The target is a bacterial BFN domain-containing protein.

Target sequence: MVDLEVVGIRLDQISQSPILLMKESGGSRHLALWIGAAEAASIAQARDGLTPPRPLTHDLLASVLVELGHPRPELVITEVVDGVWHGEMRLAGHTVTARPSDLVAVAVRLGATVTCPEELLEESGILLDESPQDEVERFKEFLDHVSPDDFED

Starting minibinder sequence: SARRRVRRRIRRLIRRARRMAREYPEAAVTFLLFIEFLRDYESFLNERDVDELEEAFEKFLRRVEEADAQ

Predicted structure:
């Protein structure tokens, strides 16, 4: 198992859909997961430390885990099949399937680590060639054209 | 210095985007992504970048306000 770090949320250049970018700890390989706008907002909100007016479902789940004595469950991105990323939470001898985006949203709140099999990085890992200046220009273009309701579900 | 000035302007913009995310929940995703971007790319932004980002933010905010007008 390899530890993953949240690098951040990016926007797909063509679709403008959110991408969760994760990096192997101590390495250079990344996993890029297209995620929903609500999950992206939840992750970004938690990383920013913004307190919402009402707790999100991810806040509730994290609180339940802490109250039940499982503040650091095992959170695993297990595989990708036809562009669909799979994950699971493991605790108290149980395994619960979950979307990786939800696992990361909970992990950020708990300060827990998300892991993946080495084989997943070998098969689906990428080396990023980011240009910071290109990313800045892409975000300016996005912001210039985005509609207030572009990310409504 | 120019770097300190840029950092101050970015922090101010982040605080404003936070307020707008709370005030306009339907547009909060965009405001949160903007905050994420500003933090991740602060060291790569110059005064011109900040000028353009502020202008684009104001345009977006006007669109939000118009969509919300009652």

The structures are predicted, and every verdict on binding is computed from their interfaces rather than measured.

## Round 1: positions 29, 36, 40 and 49

After V29G, E36D, D40S and D49H, predicted binding improves. In binder helix 2, Asp36 keeps the salt bridge to target Arg47, adding a hydrogen bond to the Ile9 backbone and packing against Ala44. Ser40 hydrogen-bonds to target Arg10 in place of a salt bridge, and Gly29 gives up most of valine's packing. In helix 3, His49 trades a salt bridge with target Lys140 for a hydrogen bond to Gln133 and escapes the like charge of Glu137. We cannot apportion the credit, and all four carry forward.

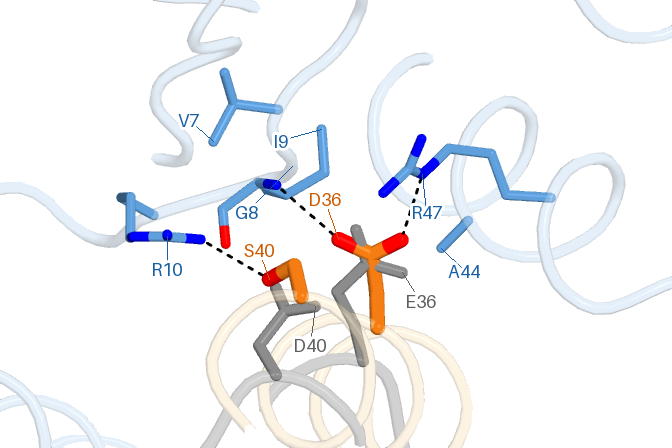
E36D and D40S beside target Ile9, Arg10, Ala44 and Arg47, with old side chains gray, new ones orange and target residues blue. The close-ups each come from a single predicted structure, whose polar contacts are dashed; some don't hold up in repeat predictions, and the text doesn't count them.

## Round 2: position 35

Versus the best design so far, I35R is predicted to bind far worse. Ile35, in binder helix 2, rests against target Asp48. Arginine might seem a natural partner, but the model finds no reliable placement for the binder, leaving no contacts to explain the loss.

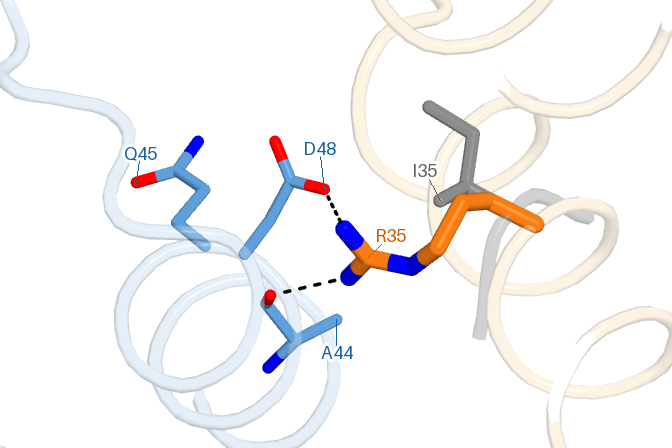
I35R beside target Ala44, Gln45 and Asp48.

## Round 3: position 33

After L33P, the predicted affinity is much lower. Binder Leu33 packs against target Ile9, Ala40 and Phe151, whereas the mutant cannot be docked with confidence. Proline probably both removes that hydrophobic bulk and distorts helix 2, since it lacks a backbone NH.

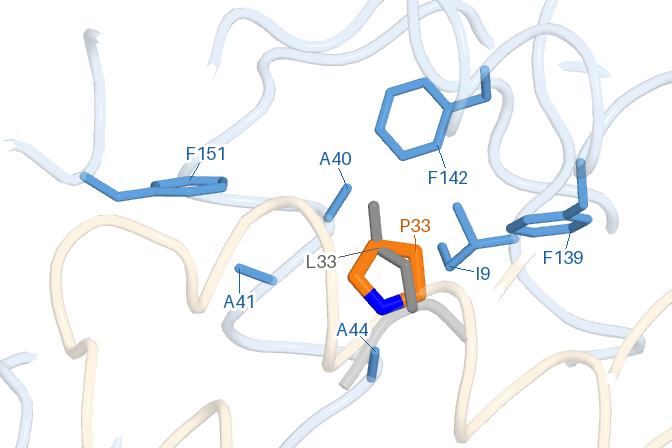
L33P among target Ile9, Ala40, Phe139 and Phe151.

## Round 4: positions 29, 40, 41 and 49

With G29P, S40D, Y41F and H49E, the binder is expected to bind about as before. Pro29 packs against target Ala41 and Phe151, and Asp40 forms salt bridges with Arg10 and Arg47. Meanwhile, Phe41 loses tyrosine's hydrogen bond to target Glu130, and Glu49 loses histidine's to Gln133. Gains and losses may cancel, and none of the four is kept.

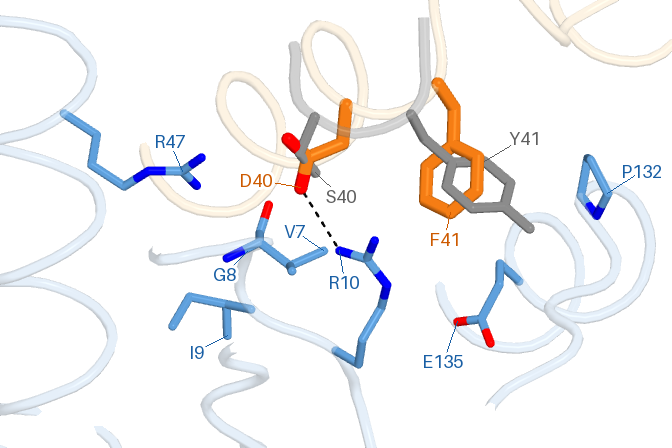
Y41F and S40D near target Arg10, Arg47, Pro132 and Glu135.

## Round 5: positions 34, 41, 44 and 56

Predicted binding after F34V, Y41K, F44I and A56L is greatly reduced. Binder Val34 and Ile44 keep their partners with smaller side chains, and Leu56 extends to target Leu143 and Asp144. Lys41 pairs with target Glu135 but brings positive charge close to Arg10, where tyrosine packed. That repulsion or the loss of three aromatic rings could be responsible.

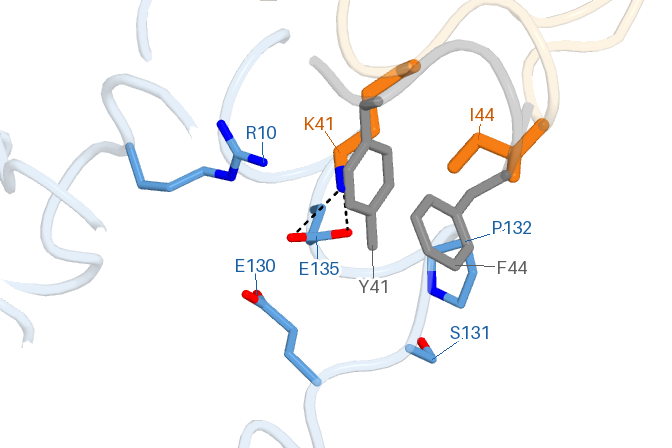
Y41K and F44I near target Arg10, Pro132 and Glu135.

## Round 6: position 59

Against the best design so far, K59R is predicted to bind better. Both residues form a salt bridge from binder helix 3 to target Asp144. Arginine's guanidinium group may engage the carboxylate more favorably, though the contacts barely distinguish the two. Arg59 carries forward.

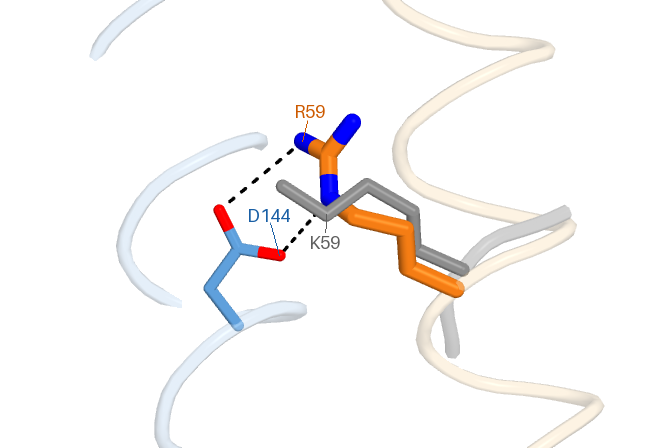
K59R beside target Asp144.

## Round 7: position 36

After D36E, the computed affinity is far lower. Binder Glu36 still pairs with target Arg47, but the hydrogen bond to the Ile9 backbone and the packing on Ala44 disappear. One extra methylene apparently spoils a close fit, which suggests that E36D contributed in round 1.

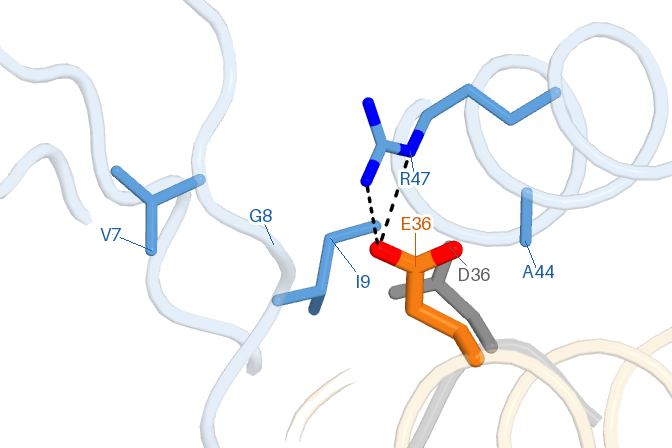
D36E beside target Ile9, Ala44 and Arg47.

## Round 8: position 33

With L33P, now on the Arg59 background, the binder is expected to bind far less tightly. This time there is a pose to inspect: Pro33 touches target Ile9 but loses leucine's contacts with Ala40 and Phe142. Lost packing and a strained helix remain the likely causes.

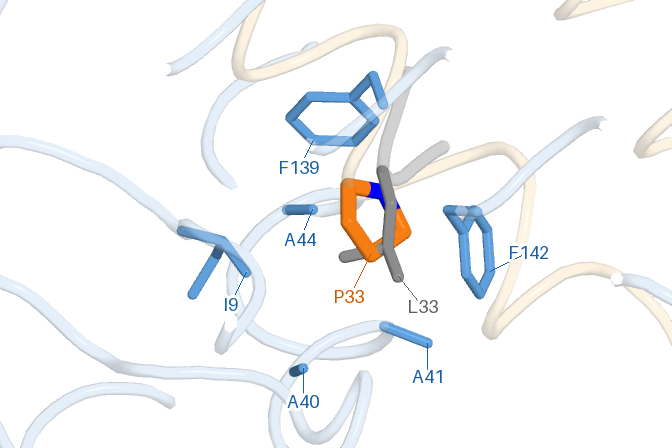
L33P among target Ile9, Ala40 and Phe142.

## Round 9: position 25

Predicted binding after P25S is essentially unchanged. In the loop before binder helix 2, serine touches target Pro53 just as proline does, so the ring seems dispensable. With nothing gained, Pro25 stays.

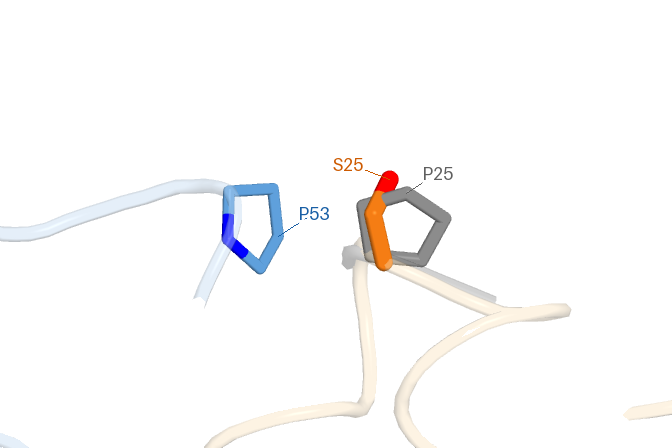
P25S beside target Pro53.

## Round 10: position 60

Compared with the best design so far, F60V binds worse in the prediction. Phe60, in binder helix 3, spans target Leu143, Val146 and Pro148. Valine keeps Leu143 and picks up Phe151 but loses the other two, and binder Arg63 loses its hydrogen bond to the Asp144 backbone. The large ring probably helps seat this target loop.

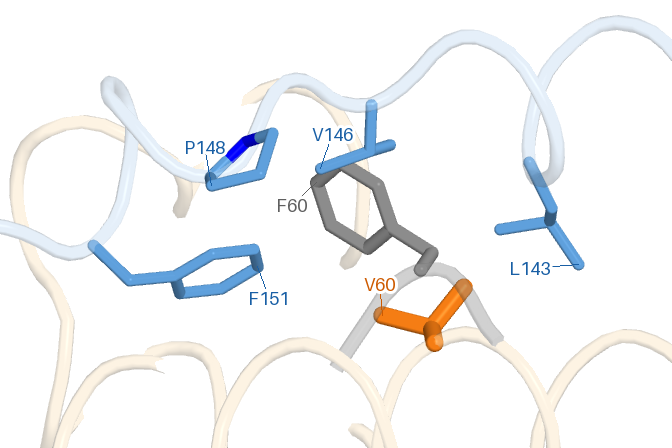
F60V among target Leu143, Val146, Pro148 and Phe151.

## Round 11: position 63

After R63Y, the predicted affinity is lower. Binder Arg63 hydrogen-bonds to the backbone of target Leu143, Asp144 and Val146, where a helix ends and leaves carbonyls available. Tyrosine makes no lasting contact, presumably because one hydroxyl cannot replace arginine's spread of donors.

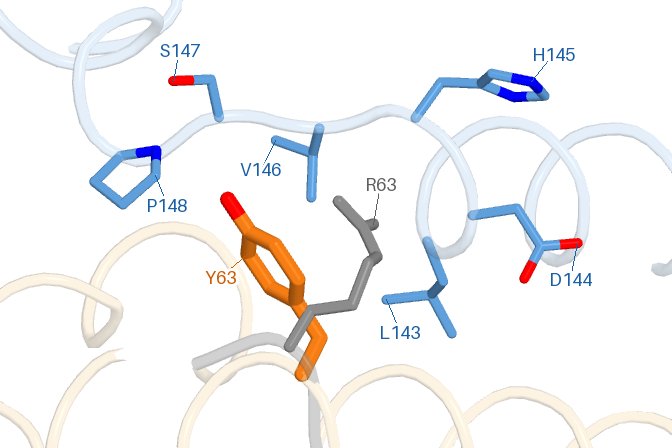
R63Y beside target Leu143, Asp144 and Val146.

## Round 12: position 30

With T30M, the modelled binder holds the target less tightly. Thr30, in binder helix 2, packs against target Phe142. Methionine reaches instead to Val146, Ser147, Pro148 and Phe151, while binder Phe60 loses Pro148. The longer side chain seems to displace useful packing.

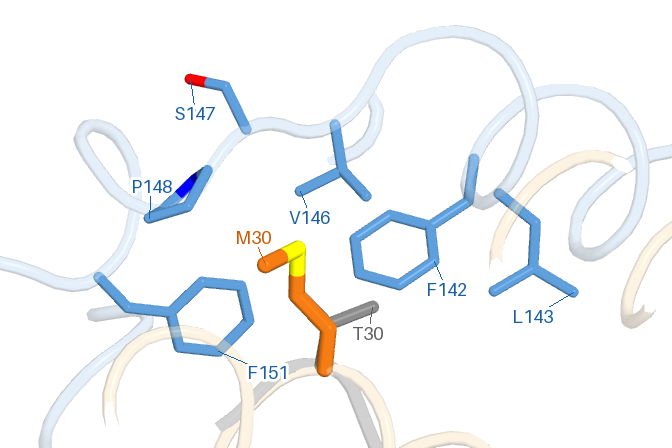
T30M among target Phe142, Val146, Pro148 and Phe151.

## Round 13: position 37

Predicted binding after F37L is reduced. From binder helix 2, Phe37 lies against target Glu135 and Phe139, whereas leucine reaches only Phe139. The broader ring probably covers this face of the target helix better.

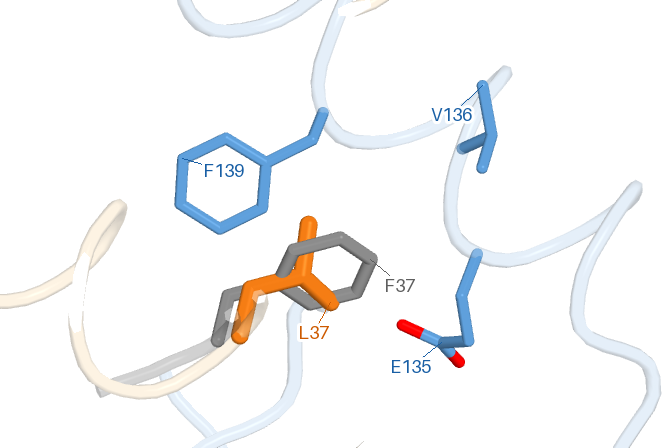
F37L beside target Glu135, Val136 and Phe139.

## Round 14: positions 39, 40, 41 and 59

Versus the best design so far, the combination of R39K, S40D, Y41F and R59K is predicted to bind about equally well. Lys39 preserves the salt bridge to target Asp48, and Asp40 gains one to Arg10. Phe41 exchanges the hydrogen bond to target Glu130 for packing on Pro132, while Lys59 only grazes Asp144. Since arginine wins on its own at position 59, the other mutations may be compensating. None is kept.

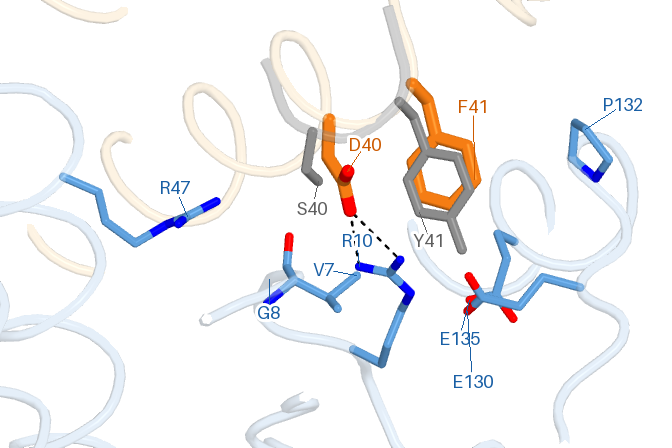
Y41F and S40D near target Arg10, Glu130, Pro132 and Glu135.

## Round 15: position 53

After L53Y, the computed affinity is much lower. Leu53, in binder helix 3, touches target Val136. Tyrosine adds packing on Phe139 and Lys140 and hydrogen bonds to the target backbone, but binder Leu33, Phe37 and Tyr41 each lose a contact. The ring may be too bulky, shifting helix 2 out of place.

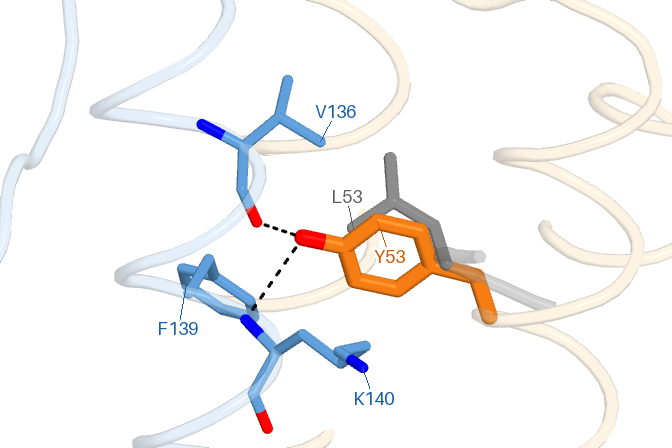
L53Y beside target Val136, Phe139 and Lys140.

## Round 16: position 18

With R18L, the binder is predicted to hold the target far more weakly. Leucine, in binder helix 1, keeps the packing on target Leu50 but loses arginine's salt bridge to Asp48. Binder Asp36 also comes close to Asp48, so Arg18 probably both anchors the helix and offsets nearby negative charge.

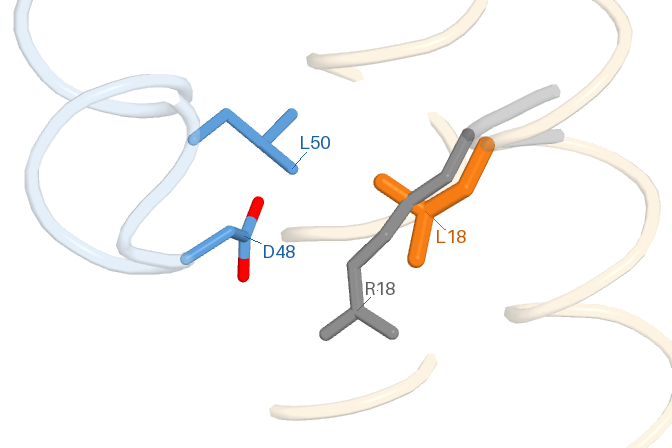
R18L beside target Asp48 and Leu50.

## Round 17: position 34

Predicted binding after F34Y is about the same. Either ring packs from binder helix 2 against target Phe139 and Leu143, and the hydroxyl finds no target partner. Phe34 stays.

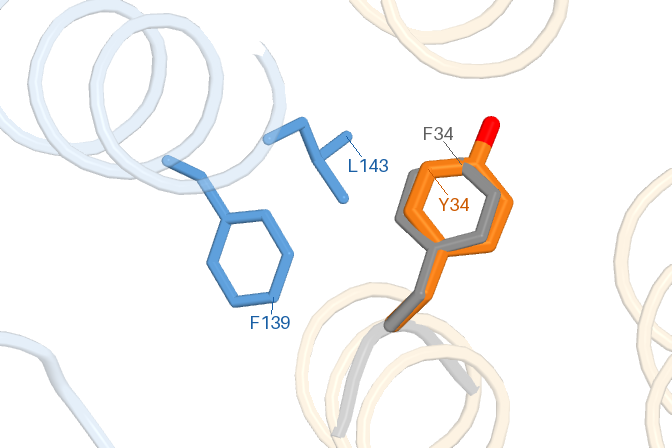
F34Y beside target Phe139 and Leu143.

## Round 18: position 41

Relative to the best design so far, Y41M is predicted to bind better. Methionine, in binder helix 2, gives up the hydrogen bond to target Glu130, keeps the packing on Arg10 and Glu135, and adds Pro132. Phe41 reached the same residues without a net gain, though always alongside other mutations. A flexible, uncharged side chain may simply fit best here. Met41 is kept.

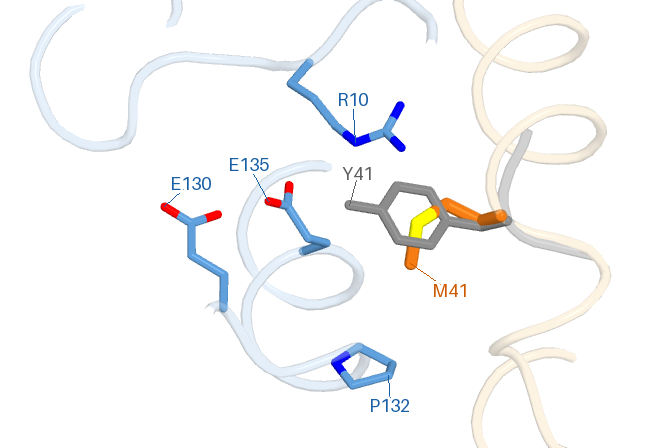
Y41M among target Arg10, Glu130, Pro132 and Glu135.

## What the target wants

The best design overall carries V29G, E36D, D40S, Y41M, D49H and K59R. It is predicted to bind far better than the starting design, with a confidently modelled interface.

Final sequence: SARRRVRRRIRRLIRRARRMAREYPEAAGTFLLFIDFLRSMESFLNERHVDELEEAFERFLRRVEEADAQ

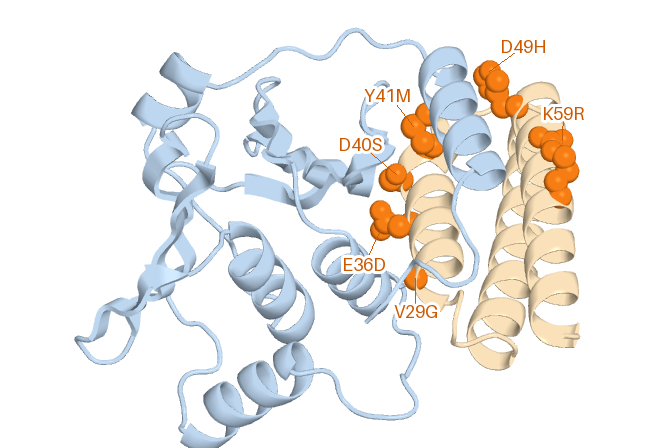
The final complex, with the target pale blue, the binder pale orange and side chains that differ from the start as orange spheres.

The predictions favor a fitted hydrophobic core on binder helices 2 and 3: leucine at 33, aromatic rings at 34, 37 and 60, and methionine at 41. These cover target Ile9 and the stretch from Pro132 to Phe151. Binder Thr30, Ile35 and Leu53 fare better than the larger replacements tried.

Around that core, they favor precisely placed polar groups on the binder. A short aspartate at 36 reaches both target Arg47 and the Ile9 backbone. Arginines at 18 and 59 pair with target Asp48 and Asp144, and arginine at 63 engages the backbone at the end of the target helix. Binder positions 25, 29, 39, 40 and 49 look more tolerant, though all but 25 vary only in combinations.

The models argue against proline at binder position 33, glutamate at 36, arginine at 35, smaller side chains at 37 or 60 and, less certainly, positive charge at 41 beside target Arg10. Extra bulk at 30 or 53 is also best avoided, because its new contacts appear to come at the expense of the surrounding fit.